# Mutations in a minibinder against Haemophilus transferrin-binding protein B

The target is a transferrin-binding protein B C-lobe/N-lobe beta-barrel domain-containing protein from Haemophilus.

Target sequence: MAGVIQYSGYAAHLYNTVPRNPGVDKVVPGKVDINVDFGTKKLAGKIVATDNYQFGADSVVNLSADVKGNKFEGSLNGTSTEGAFYGKDAAELTGYYVNPDKKYLGVYGASKQ

Starting binder sequence: DSMKKFFAFVVESLNEVADLREAGELTEETEEEIFKRFLQNPYVKKLREEHPELAQHLIAAFAKAFEIVATGNWDNFDFDSGGSLDEISFDDFQ

In silico complex, binder last:
Amino acid sequence: MAGVIQYSGYAAHLYNTVPRNPGVDKVVPGKVDINVDFGTKKLAGKIVATDNYQFGADSVVNLSADVKGNKFEGSLNGTSTEGAFYGKDAAELTGYYVNPDKKYLGVYGASKQ
Amino acid sequence: DSMKKFFAFVVESLNEVADLREAGELTEETEEEIFKRFLQNPYVKKLREEHPELAQHLIAAFAKAFEIVATGNWDNFDFDSGGSLDEISFDDFQ
């Protein structure tokens, strides 16, 4: 374990597949896997579509964040994320991500493995 | 798994809003009805019972995503944190 804690959970991913009407979204389910190193205060996450769905042009959303207290925030390749830990010993986390240039966003929730 | 079903229902609810908006059939009354139905869903209620702090944050995040889908305004959304969550009253939707 050595200071790295694994979280697994789910996401809802929203994206604009075609701009025929501004803001028309496709919403798809995702699975989130997150590693948090509380020693280095780094969070790395990966979100993939589930149930034979696709995230539009992207197949994976990668997350990176710094942990500050019970909160985290950061960005990677234009995708910003932030969120917080909840429960005893940071048992749970939730957050969101957004990429304005690629026109996607999502929310996620995960529990310690 | 209540979290899995919670997120499945989140996806279903947001797509309903998106479909109604695309069809030109989304109204303030319809938005309120969908959101109320979401809060009354058994899996949403089960998540609130099993993971109350997580569920509170997730429901607030859903409300923000709901607003984005309903308005189509991707550029100005703000998921800013805990204060917004503390301002949401779930008792009005029981």

Every structure and effect described here comes from computational prediction, not from measurement.

## Helices 1 and 4 against the target's strands

The A18V mutation leaves computed binding about where it is in the starting design. The binder's Ala18, in helix 1, only grazes target Asp25, whereas the larger valine rests against it. A nonpolar group probably gains little from a carboxylate, and binder Glu22 also ends up near Asp25, bringing two negative charges together. The starting design remains the running best.

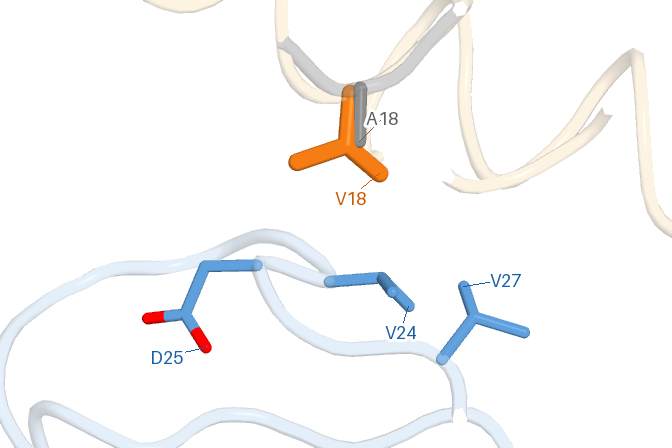
A18V beside target Val24, Asp25 and Val27, with the old side chain in gray, the new one in orange and target residues in blue. Here and below, any dashes link polar atoms that lie close in one sampled model; the discussion ignores those that don't recur across predictions.

E53M is not expected to change affinity appreciably and is set aside. In helix 4, the binder's Glu53 lies against the ring of target Tyr86. Methionine often suits an aromatic neighbor, but here it hardly reaches the ring. Elsewhere, the salt bridge between binder Asp75 and target Lys103 disappears.

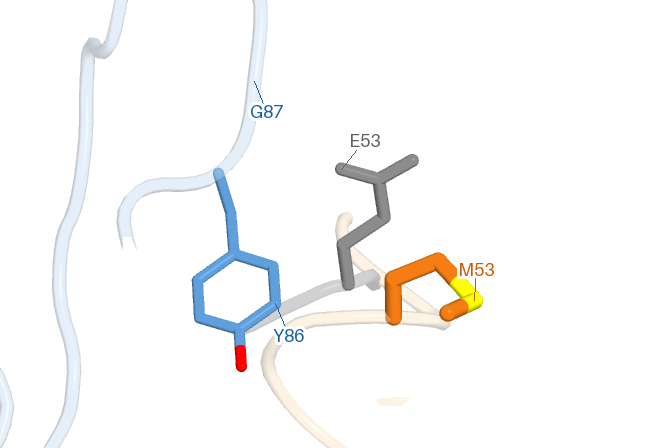
E53M with target Tyr86 and Gly87.

With A61H, computed binding goes up, and this mutant becomes the running best. The binder's Ala61, in helix 4, touches only target Val107. Histidine keeps that contact and extends to target Thr94, Gly95 and Tyr96, although binder Phe7 loses touch with target Ala12. Glycine has no side chain and can leave a hollow on a sheet, so the ring plausibly fills space that a methyl group could not.

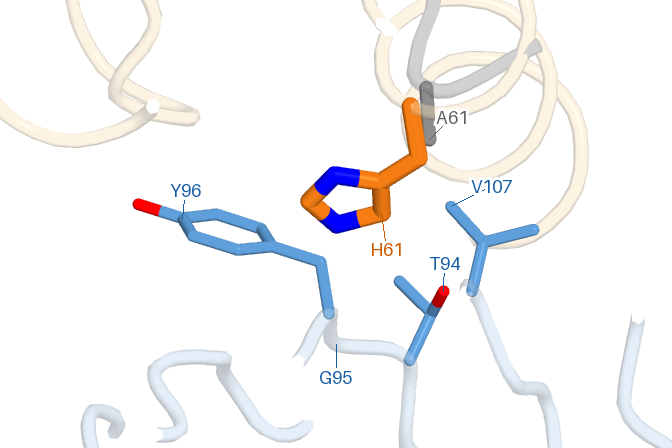
A61H with target Thr94, Gly95, Tyr96 and Val107.

Adding F7M makes little difference to computed binding, so phenylalanine stays. From helix 1, the binder's Phe7 spans two target strands, touching Tyr10 and Ala11 on one and Val107, Tyr108 and Gly109 on the other. Methionine gives up Tyr108 and Gly109 but picks up Ala12. A flexible hydrophobic chain appears able to stand in for the ring on this patch.

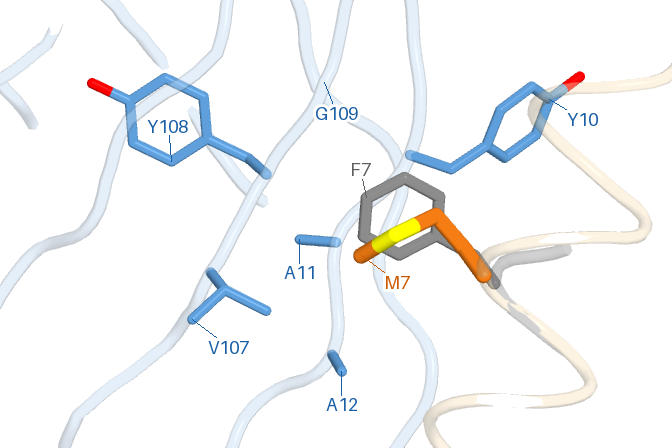
F7M with target Tyr10, Ala11, Ala12, Val107, Tyr108 and Gly109.

## Polar positions along the helices

Expected affinity is essentially unchanged by D19A, which is not kept. Neither aspartate nor alanine at this helix 1 position holds a lasting contact with the target, which may be why removing the charge matters so little. Binder Val69 newly touches target Leu14, without evident benefit.

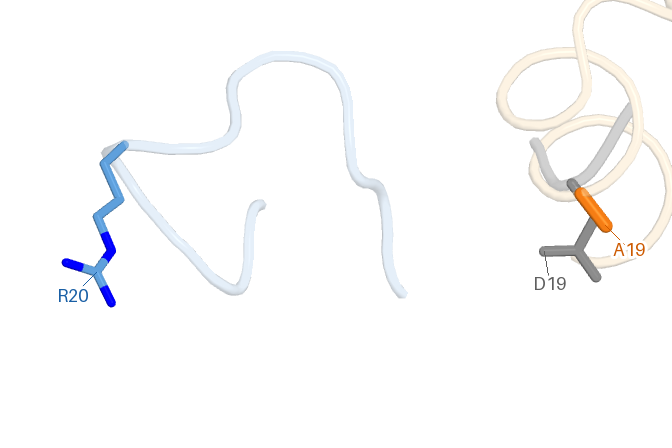
D19A with target Arg20.

The charge reversal E53K leaves computed binding level with the running best and is not carried forward. Lysine rests on target Tyr86 as glutamate does. Nearby, target Thr94 gains a contact with binder His57 and a hydrogen bond with binder His61, while binder His51 stops packing against target Glu92. Acidic, neutral and basic residues all fare alike at position 53, suggesting that its charge is unimportant.

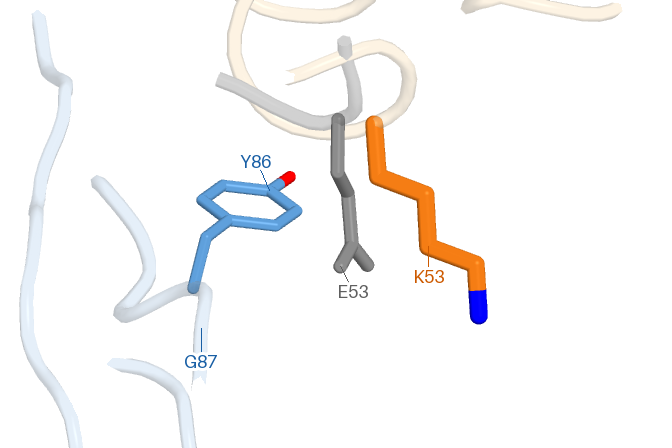
E53K with target Tyr86 and Gly87.

K4D is expected neither to enhance nor to reduce affinity, and lysine is retained. Both side chains lie against target Tyr10 from helix 1, so this contact does not seem to need a positive charge. Farther away, binder Gly72 and Trp74 form hydrogen bonds to the backbone of target Gly23. Those gains may be offset as Trp74 leaves target Leu14 and binder Asp75 loses its salt bridge to target Lys103.

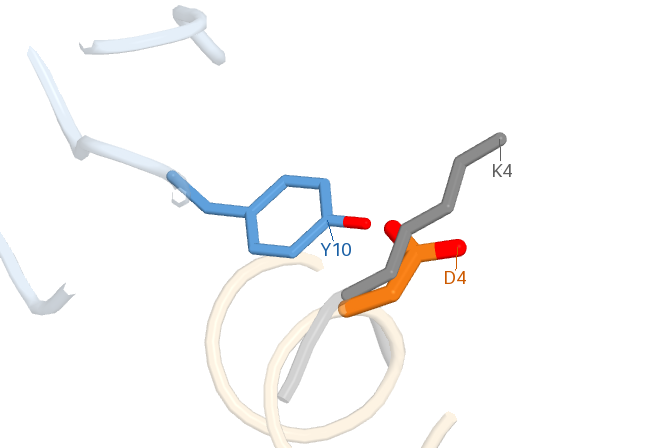
K4D with target Tyr10.

In the D19V mutant, computed binding holds steady, and the running best stands. Valine, like aspartate, finds no stable partner on the target. Other binder residues rearrange: Arg21 forms a salt bridge and Trp74 a hydrogen bond with target Asp25, Glu22 meets target Val24, and Phe77 leaves target Leu105. Extra polar contacts in a model evidently need not add up to a predicted gain.

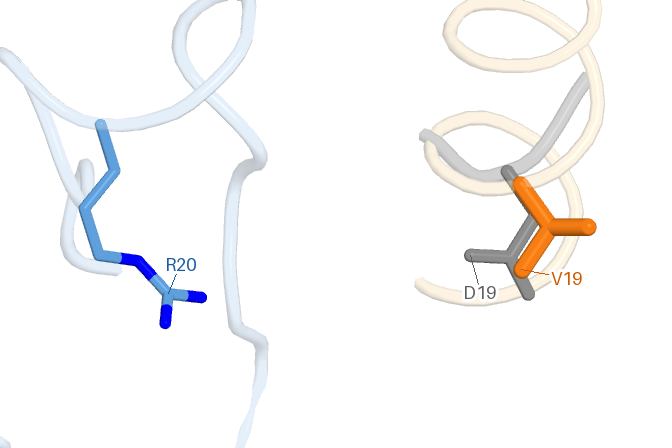
D19V with target Arg20.

N15R is expected to enhance affinity, and it joins A61H in the running best. In helix 1, the binder's Asn15 lies against target Val27 and forms a hydrogen bond to its backbone. Arginine does the same, so the contacts do not explain the gain. Its longer reach, or a favorable charge in the neighborhood of target Asp25, might contribute, but no salt bridge is seen.

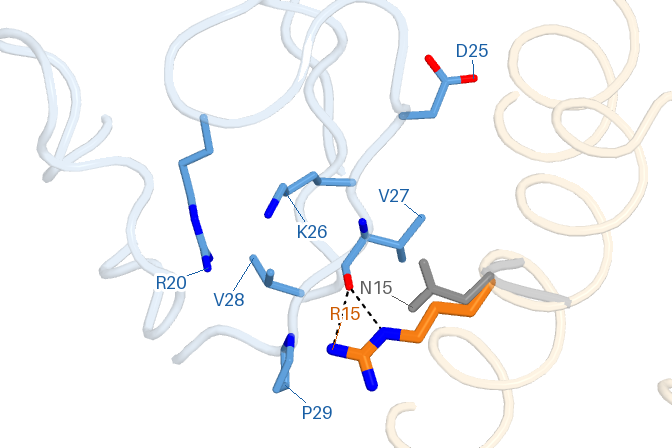
N15R with target Arg20, Asp25, Lys26, Val27, Val28 and Pro29.

## The ends of helix 1 and the loop after helix 4

M3L has no clear effect on computed binding and is left out. Near the start of helix 1, the binder's Met3 covers target Tyr10, Gly109 and Ala110, and the branched leucine retains all but Gly109. Binder Phe79 gains a contact with target Val107, while binder Val11 loses one with target Val28. Either hydrophobic side chain seems adequate here.

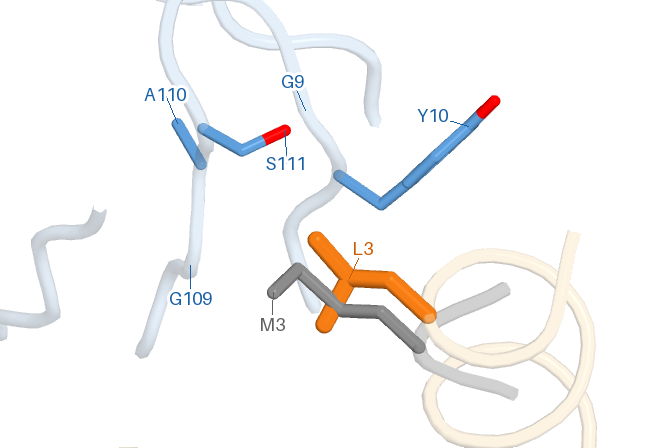
M3L with target Gly9, Tyr10, Gly109, Ala110 and Ser111.

With W74Y, computed binding goes down, so the running best keeps tryptophan. From the loop after helix 4, the binder's Trp74 contacts target Leu14, Tyr15, Asn16 and Leu105. Tyrosine reaches only Leu14 and Asn16. Helix 1 also loses contacts, as binder Val11 parts from target Val28 and the binder's own Leu14 from target Leu14. The broad indole probably bridges these target strands in a way that the smaller, more polar phenol cannot.

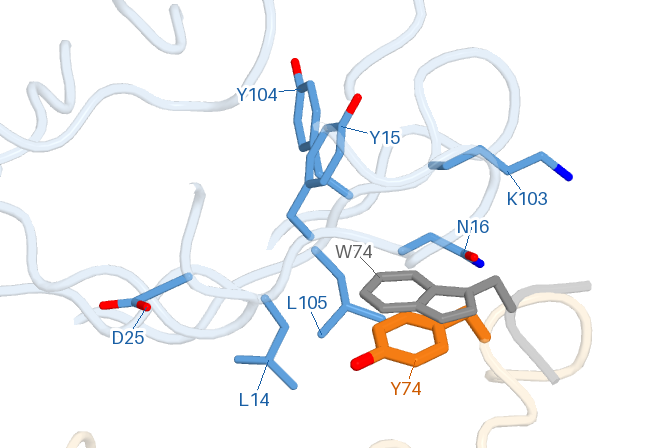
W74Y with target Leu14, Tyr15, Asn16, Asp25, Lys103, Tyr104 and Leu105.

The E22V mutant roughly matches the running best in expected affinity and is not adopted. The binder's Glu22, in helix 1, has no persistent target contact, and valine merely brushes target Asn21 and Asp25. Binder Trp74 meanwhile loses its contact with target Asn16. A light nonpolar touch on polar residues probably offers little.

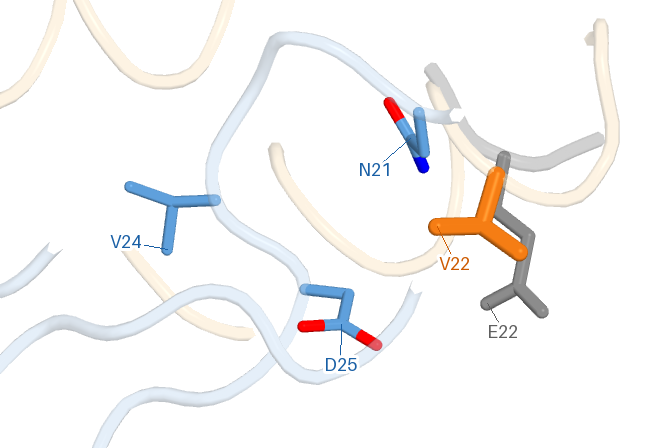
E22V with target Asn21, Val24 and Asp25.

After F77L, computed binding is much the same, and phenylalanine remains. The binder's loop residue Phe77 sits on target Val98 and Leu105, while leucine sits on Val98 and Pro100. Exchanging one nonpolar partner for another appears to be an even trade.

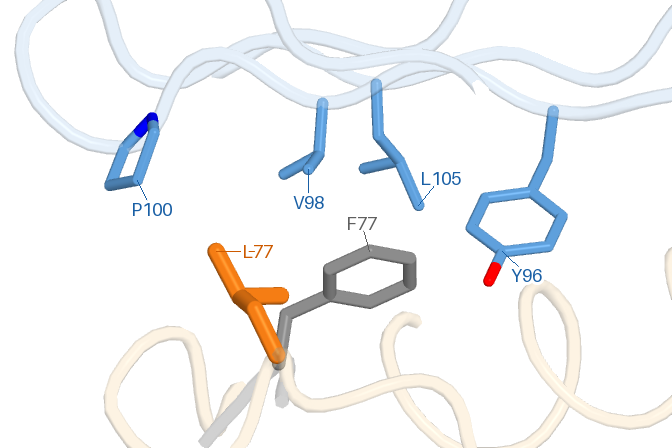
F77L with target Tyr96, Val98, Pro100 and Leu105.

## The periphery of the interface

L85I is predicted to leave affinity as it is and is not taken up. The binder's Leu85 lies in the C-terminal loop, where neither it nor isoleucine engages the target consistently. Moving the branch point of the side chain therefore has no obvious way to affect the interface.

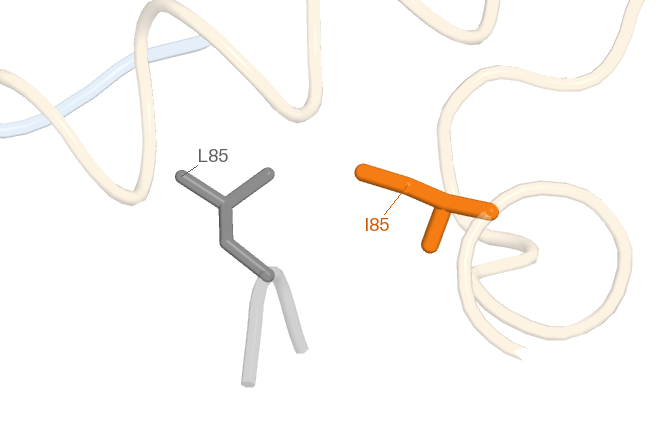
L85I with the old binder laid onto the new pose and no target residue close enough to draw.

For R21K, computed binding shows no real change, so arginine stays. The mutation preserves a positive charge in helix 1, and neither side chain holds on to the target in this background. The salt bridge from binder Arg21 to target Asp25 seen in the D19V mutant is thus not a fixed feature.

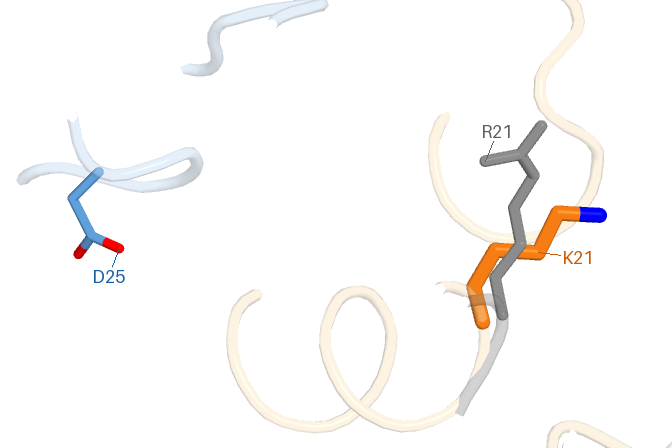
R21K with target Asp25.

S84V is expected to be neutral for affinity and is not retained. It replaces a small polar side chain in the binder's C-terminal loop with a nonpolar one, and neither makes a sustained target contact. Binder Val11 loses its contact with target Val28 at no apparent cost.

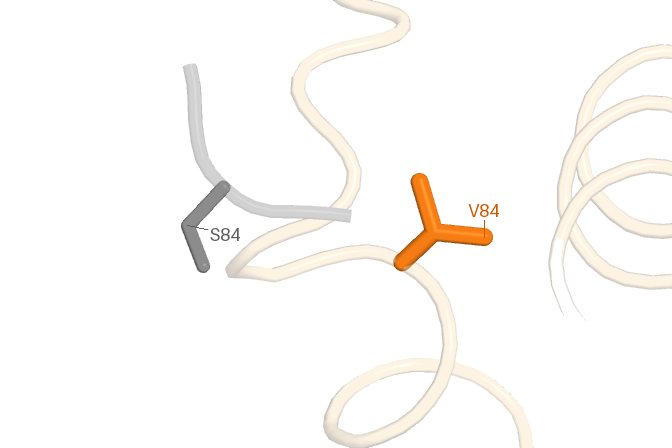
S84V with the old binder superimposed on the new pose and no target residue near enough to show.

## The interface as a whole

The best design overall is N15R/A61H, and its computed binding is far above that of the starting design, with a confidently predicted interface.

Final binder sequence: DSMKKFFAFVVESLREVADLREAGELTEETEEEIFKRFLQNPYVKKLREEHPELAQHLIAHFAKAFEIVATGNWDNFDFDSGGSLDEISFDDFQ

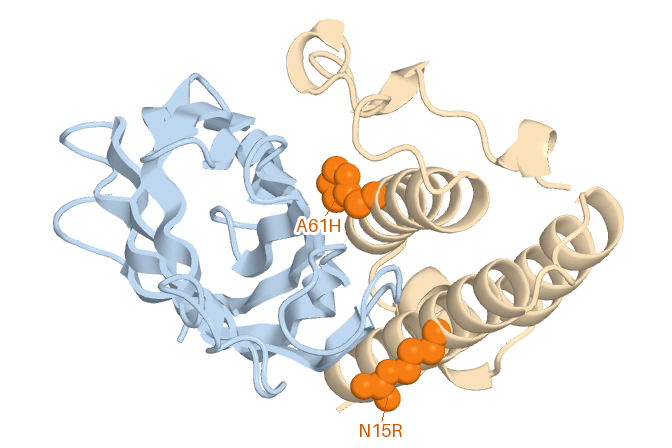
The final complex, with the target in pale blue, the binder in pale orange and the side chains changed by N15R/A61H as orange spheres.

The predictions favor a binder that covers the target's strands with hydrophobic and aromatic side chains, supported by hydrogen bonds. In helix 1, binder Met3 and Phe7 cover the patch around target Tyr10 and Gly109, and they tolerate leucine and methionine, respectively. Binder Val11 and Leu14 meet target Val27. At binder position 15, which bonds to the backbone of that valine, arginine is preferred to asparagine for reasons that remain uncertain.

In helix 4, position 61 does better with histidine than with alanine, apparently because the ring reaches across target Thr94, Gly95 and Tyr96. Binder Leu54 and Leu58 also rest on Thr94, while binder His51 and His57 form hydrogen bonds to target Glu92 and Tyr86, respectively, although no mutation tests these roles. In the following loop, binder position 74 favors tryptophan, and position 77 accepts either phenylalanine or leucine.

The changes to avoid, according to the predictions, are shrinking Trp74 to tyrosine and returning positions 15 and 61 to their smaller starting residues. Little is expected from reversing charge at binder positions 4 and 53, placing valine near target Asp25 at positions 18 and 22, or altering positions 19, 21, 84 and 85, which lack a lasting partner on the target.